The target is a protein from an Actinomycetota bacterium that contains the N-terminal domain of the transcription factor NusA, and the sequence used here may be just one domain of it. The site of interest spans a helical face, neighbouring strands and their loops. The binder was a nanobody of 124 residues.

Target sequence: MKLGSDIKQAIESLALDKGVDVDSMYEALVSAFRSAYMRIPGAAEEARVTLDPDSGEITVYAQELDVDGNVIKEWEPDISDSDLEE

Starting nanobody: QVQLQESGGGLVQAGDSLRLSCAASGRTRSIYIMGWFRQAPGKEREFVAGIYSYIVRTHYADFVKGRFTISRDNVKNTVYLQMNSLKPEDTAVYYCAASTGPPSGLSESEFDYWGQGTQVTVSS

Predicted structure:
Amino acid sequence: MKLGSDIKQAIESLALDKGVDVDSMYEALVSAFRSAYMRIPGAAEEARVTLDPDSGEITVYAQELDVDGNVIKEWEPDISDSDLEE
Amino acid sequence: QVQLQESGGGLVQAGDSLRLSCAASGRTRSIYIMGWFRQAPGKEREFVAGIYSYIVRTHYADFVKGRFTISRDNVKNTVYLQMNSLKPEDTAVYYCAASTGPPSGLSESEFDYWGQGTQVTVSS
């Protein structure tokens, strides 16, 4: 999945407008993507999401944890880009 | 609640390397940034390096100049600071810190949780 260039430009412009660090704005955005994944019916109970700010690449990893919080299983779920976009 | 425990400090000679570890526990999924600060005697605490939880990005203070590398092991919820080419002026207590609110930057005030610190001493 990849952020469109228009969205990247809007986020960077908003960060400048509000005087917020651009990387902090992206960090908050990726947190929102994880929350959206968690709302999909049949989603795993846990997930990890990453964004590379330079490429715009977004990756979602569904996770299964043990009782101590260690990842014991991780996979890329079958979800569409539209399910993750706001 | 997030708990942070540093380890790996010690006494080394100039030019040596040292790796610090910071193990995070508790509500670690609420962490946006983990980072390292340091405080030399009589000095203000200063930012050293930071790593974001969600984006693939790291930040370093200017004085690092490529000598230190921050990294993360997501399985262990542990952040590392690899310190190479150590100088006597790197002598300080090194603190691990975490930000759990959406950050607006990397200043000390952005970090909610702090470790107890680990002493690094670099002799000439």

Residues are numbered sequentially along each chain, not by an antibody scheme. All structures were modelled, and every gain or loss in binding was computed rather than measured. Each edit changed the nanobody, and each trial was compared with the running best, initially the starting design. That design had no reliable placement on the target, so its residues had no assignable contacts.

The first trial, P103A, replaced a proline in CDR3 with alanine. Computed binding went down, and the nanobody still lacked a credible position. Removing a proline generally loosens a loop, but no contacts were available to explain the result.

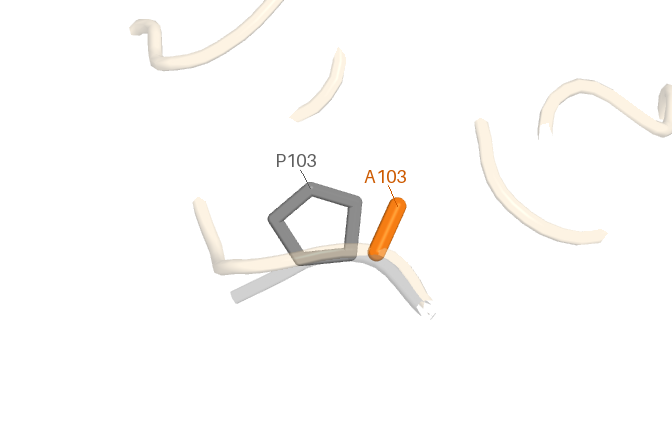
P103A, with the old binder laid onto the new pose and no target residue near enough to draw; close-ups show old side chains in gray, new ones in orange and target residues in blue. Dashes in these pictures mark polar contacts in a single prediction; the text follows the consensus of the predictions, so the two can differ.

Trial 2, I55K, exchanged a branched hydrocarbon side chain in CDR2 for a long, positively charged one. It scored below the start, with no dependable model of the complex.

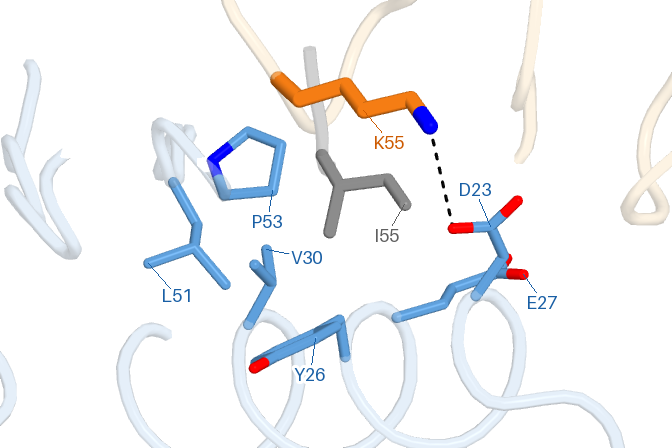
I55K with target residues D23, Y26, E27 and P53.

In trial 3, G105S gave a flexible CDR3 glycine a small hydroxyl-bearing side chain. The edit was predicted to be harmful, and the binding geometry stayed unresolved.

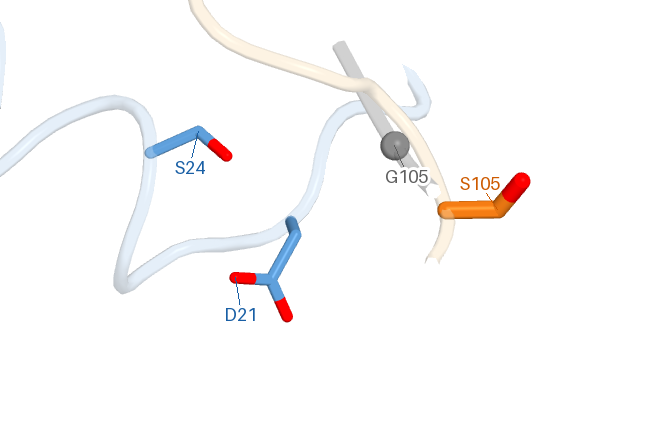
G105S with target residues D21 and S24.

Trial 4, Y52F/R57Y, removed a hydroxyl from one CDR2 residue and turned another from cationic to aromatic. Computed binding fell, again without a trustworthy interface to interpret.

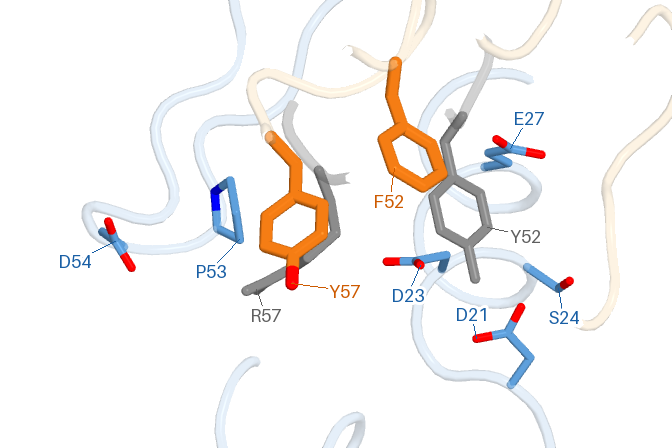
Y52F/R57Y with target residues D21, D23, E27 and P53.

Trial 5, R27K/R29N/Y54E, replaced two CDR1 arginines with lysine and asparagine and put an acid in place of a CDR2 tyrosine. The variant scored below the start, and its placement remained uncertain.

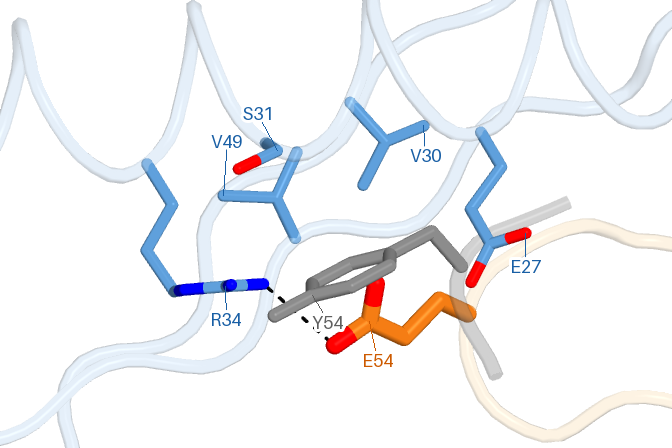
Y54E with target residues E27, V30, R34 and V49.

The same CDR1 edits appeared in trial 6, R27K/R29N/V56L, this time with a CDR2 valine lengthened to leucine. This combination was predicted to be harmful and yielded no convincing complex.

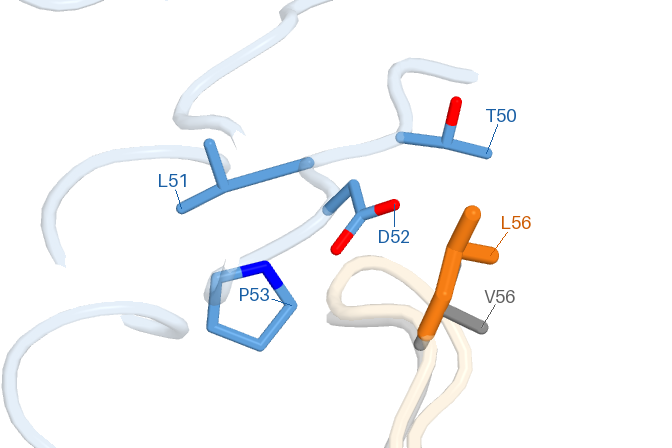
V56L with target residues T50, L51, D52 and P53.

Trial 7, R29F/Y32K/Y54R, put an aromatic ring at CDR1 position 29 and positive charges in place of tyrosines in CDR1 and CDR2. Computed binding dropped, with no reliable contacts to show why.

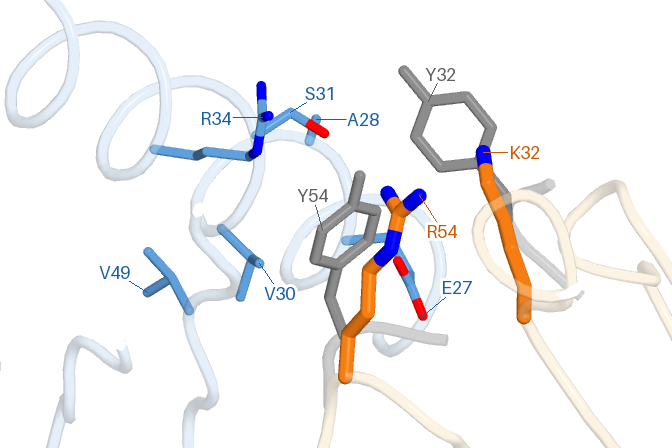
Y54R and Y32K with target residues E27, V30, S31 and R34.

In trial 8, Y32F/S104G stripped the hydroxyl from a CDR1 tyrosine and the side chain from a CDR3 serine. The pair scored below the start and left the nanobody's position in doubt.

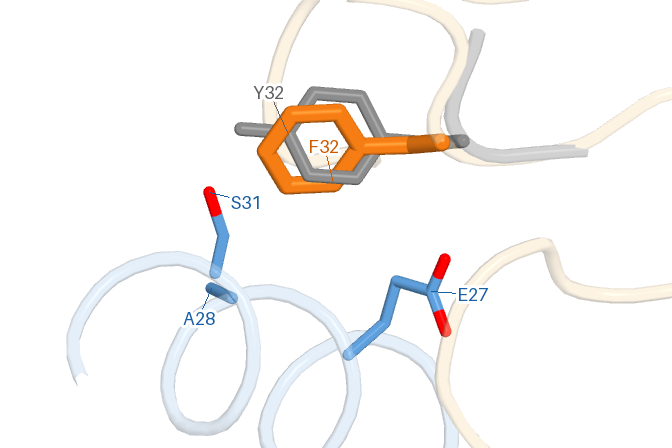
Y32F with target residues E27, A28 and S31.

Trial 9, I55Y, placed a large aromatic side chain in CDR2. It was predicted to be harmful, and no well-defined interface emerged.

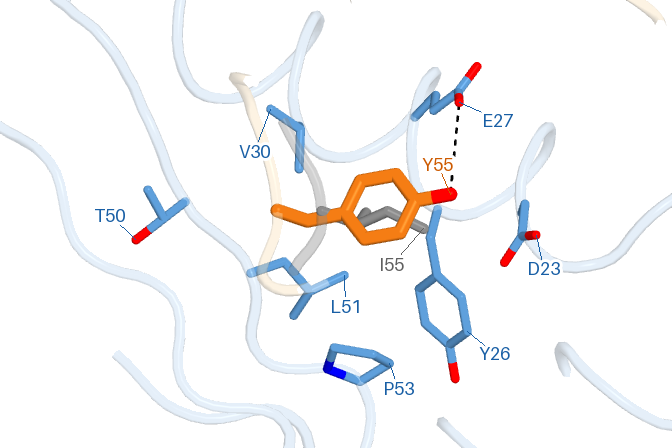
I55Y with target residues D23, Y26, E27 and L51.

Trial 10, I55R, tried arginine at the same position. Computed binding went down, still without a settled placement. Lysine, tyrosine and arginine had each done worse than isoleucine, suggesting a preference for a compact nonpolar side chain there.

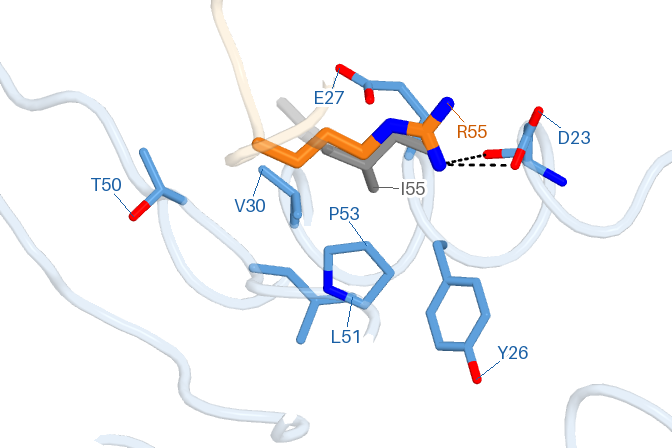
I55R with target residues D23, Y26, E27 and P53.

Trial 11, G26P/R29N/V56L, combined a glycine-to-proline edit in CDR1 with the asparagine and leucine seen earlier. Computed binding rose sharply, and all three edits entered the new running best, which had a well-defined interface. In CDR1, P26 rested against target N70 and N29 donated or accepted a hydrogen bond at target Q63. In CDR2, L56 lay across target T50, L51 and D52, with its backbone hydrogen-bonded to that of L51.

R29N and V56L had not sufficed alongside R27K in trial 6. The proline may therefore have mattered, perhaps by restricting CDR1 to a suitable shape, but it was never tested alone.

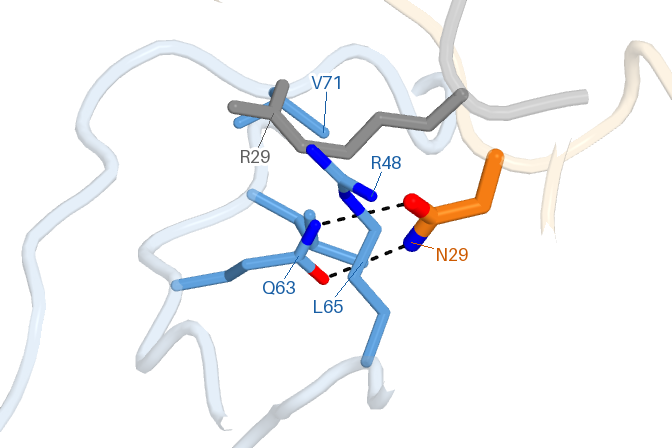
R29N with target residues R48, Q63, L65 and V71, the old binder laid onto the new pose.

Trial 12 was R27K/Y52G. Nanobody R27 had formed a salt bridge with target E74 and met target V71 through both packing and a backbone hydrogen bond, but it also lay near the positive charge of target R48. Nanobody Y52 had no consistent contact. The variant scored above the running best and replaced it. K27 preserved the arginine's favorable contacts without the close approach to R48, while G52 likewise had no lasting partner. Elsewhere, nanobody Y32 gained packing against target E27, and nanobody S53 gained a backbone-mediated hydrogen bond to target R48. Reduced repulsion and a freer CDR2 were both plausible causes, and the trial could not separate them.

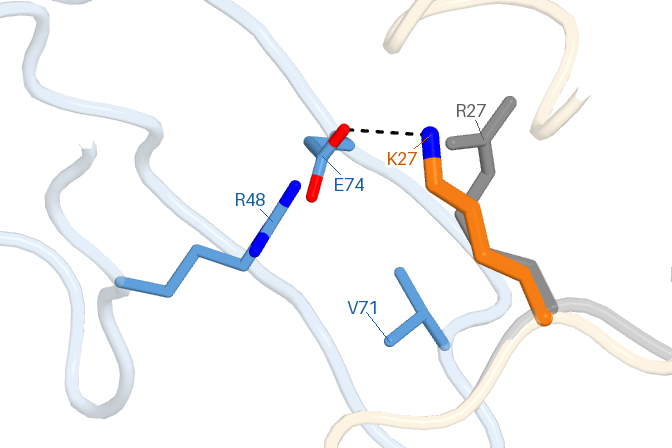
R27K with target residues R48, V71 and E74.

Trial 13, K27F/I55F/L56M, changed the lysine that paired with target E74, the leucine on the target's strand, and I55, which nestled among target D23, Y26, E27 and P53. Computed binding went down steeply, and the model no longer placed the nanobody reliably. Phenylalanine cannot form the lysine's salt bridge, and the CDR2 replacements may have fitted poorly despite remaining nonpolar.

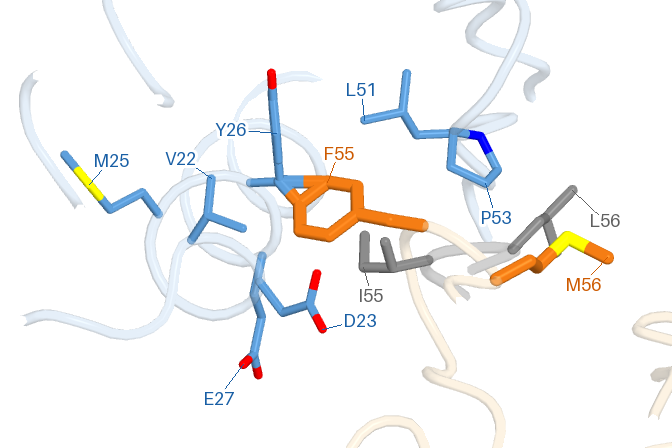
I55F and L56M with target residues D23, Y26, L51 and P53.

Trial 14 was N29R/Y54N/L56A. Nanobody N29 had hydrogen-bonded to target Q63, Y54 had leaned on target R48, and L56 had covered target T50 to D52; both CDR2 residues also made backbone bonds to target L51. The variant scored below the running best. R29 packed against Q63 and formed a salt bridge with target E46, but came near the like-charged target R34. N54 hydrogen-bonded to target E27. The backbone bonds to L51 survived, although A56 lost the leucine's packing.

Nanobody I55, N74 and V75 picked up packing on target L51, R48 and Y61, respectively. However, nanobody Y32 lost its hydrogen bond and packing with target E27, and nanobody S53 its bond to R48. These losses and the new repulsion apparently outweighed the gains.

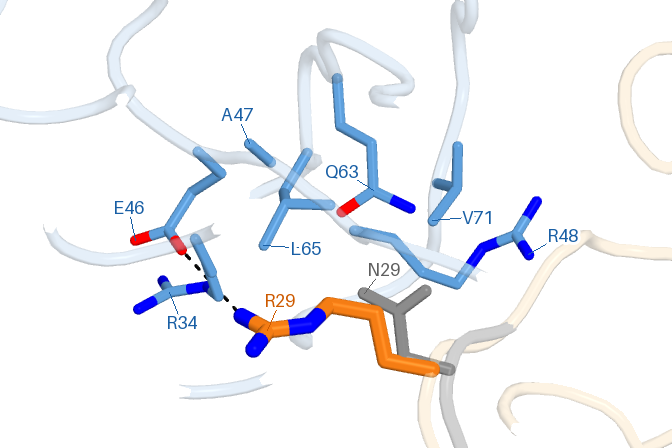
N29R with target residues R34, E46, R48 and Q63.

In trial 15, L56S/R57K altered the strand-covering leucine and the adjacent arginine, which packed against target D23 and P53 and formed a salt bridge with D23. The pair was predicted to be very harmful, leaving the interface undefined. Serine offers little nonpolar surface, and lysine keeps the charge but lacks arginine's broad, flat tip. Either could have contributed.

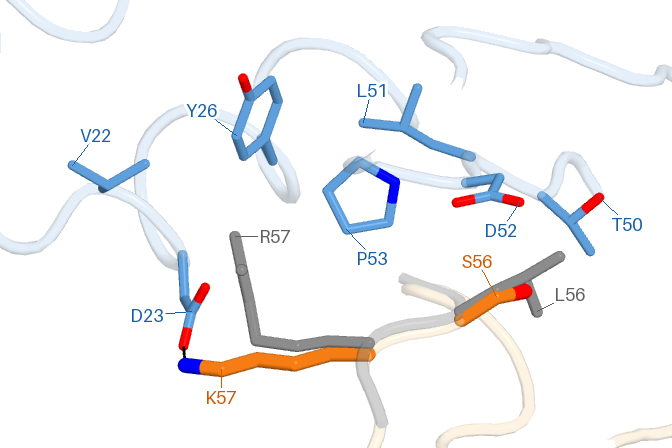
L56S/R57K with target residues D23, T50, D52 and P53.

Trial 16, I55L/L56F, kept both positions hydrophobic while reshaping the isoleucine against the target's helix and the leucine against its strand. It scored far below the running best and had no dependable placement. This patch seemed to need particular shapes as well as hydrophobicity, though the responsible edit could not be singled out.

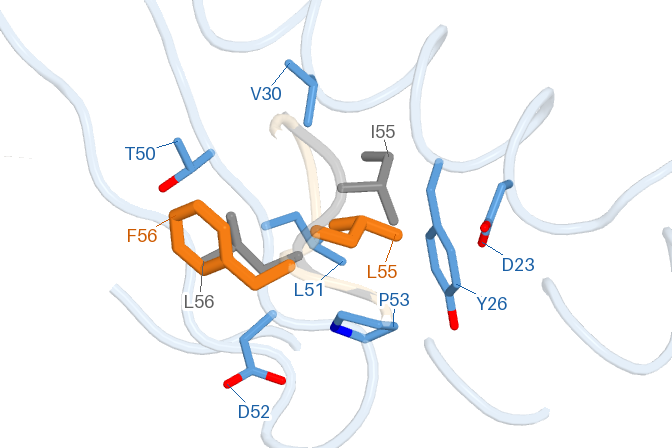
I55L/L56F with target residues Y26, T50, L51 and P53, the variant laid onto the earlier design's pose.

Trial 17, Y32I/I55E/L56H, made that same CDR2 pair polar and replaced the tyrosine that packed on and hydrogen-bonded to target E27. Computed binding fell heavily, and the position of the nanobody became uncertain. Isoleucine cannot supply the tyrosine's side-chain hydrogen bond, and a glutamate at position 55 would probably face repulsion from target D23 and E27.

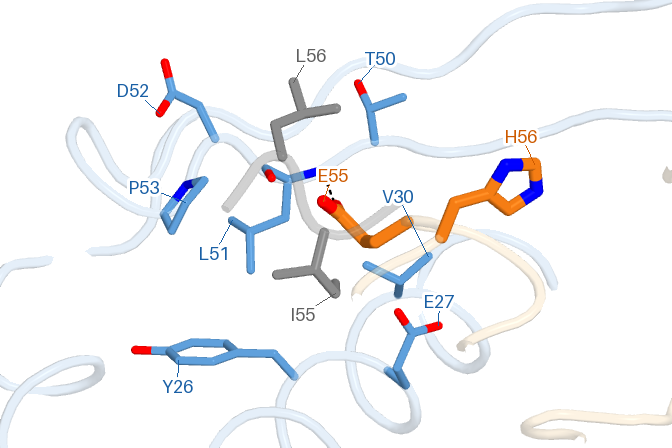
I55E and L56H with target residues Y26, E27, L51 and D52.

Trial 18 made the single edit Y54E, replacing the tyrosine that rested on target R48 and shared a backbone hydrogen bond with target L51. The edit was predicted to be helpful and joined the running best. E54 kept the backbone bond and packed against target V30. It also sat near the negative charge of target E27, and nanobody Y32 lost its packing on that residue while keeping the hydrogen bond. The contacts did not readily explain the gain, although the fit against V30 may have helped. The same edit had been part of an unsuccessful combination in trial 5, so its value may have depended on the surrounding sequence.

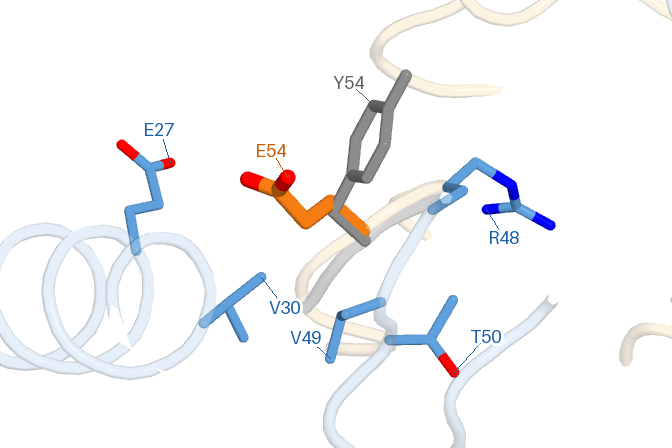
Y54E with target residues E27, V30, R48 and V49.

Trial 19 was Y32R/S53G/I55F. Nanobody Y32 had hydrogen-bonded to target E27, S53 to target R48, and I55 had packed between the target's helix and P53. The variant scored far below the running best, with no credible interface remaining. Arginine might have paired with E27, but any such benefit did not rescue the combination. Glycine may have loosened CDR2, and the phenylalanine, also present in trial 13, may have been too bulky.

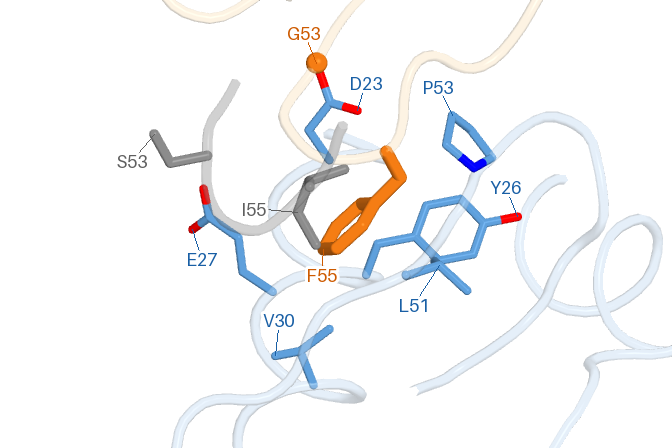
I55F and S53G with target residues D23, Y26, E27 and L51.

The best design overall came from trial 18 and carried G26P/R27K/R29N/Y52G/Y54E/V56L. It scored far above the start and had a confidently predicted interface.

Final nanobody: QVQLQESGGGLVQAGDSLRLSCAASPKTNSIYIMGWFRQAPGKEREFVAGIGSEILRTHYADFVKGRFTISRDNVKNTVYLQMNSLKPEDTAVYYCAASTGPPSGLSESEFDYWGQGTQVTVSS

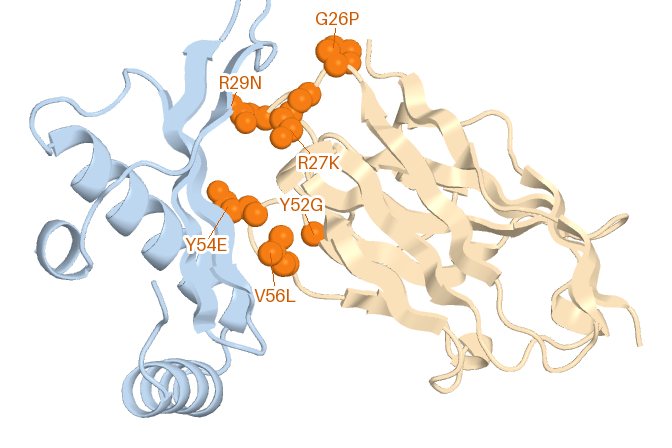
The final complex, with the target in pale blue, the nanobody in pale orange and side chains that differ from the start as orange spheres.

For this target, the predictions favored an interface carried by CDR2 and CDR1. In CDR2, they favored isoleucine at 55 against the target's helix and P53, leucine at 56 over target T50 to D52, and arginine at 57 paired with target D23. The backbones of nanobody residues 54 and 56 bonded to target L51, and S53 bonded to target R48. Glutamate was preferred to tyrosine at 54, beside target V30, and glycine at 52 was carried along without a contact of its own.

In CDR1, the favored set was proline at 26 against target N70, lysine at 27 reaching target V71 and E74, a neutral asparagine at 29 for target Q63, and tyrosine at 32 bonding to target E27. Framework N74 added contacts with target Y61 and E74, while framework R72 remained near the like-charged target R48.

The predictions argued against charged or aromatic residues at nanobody position 55, against shrinking or reshaping the leucine at 56, and, more tentatively, against CDR1 arginines close to target R48 or R34. Most of these preferences came from combined edits, so they supported the set of side chains more firmly than any one member.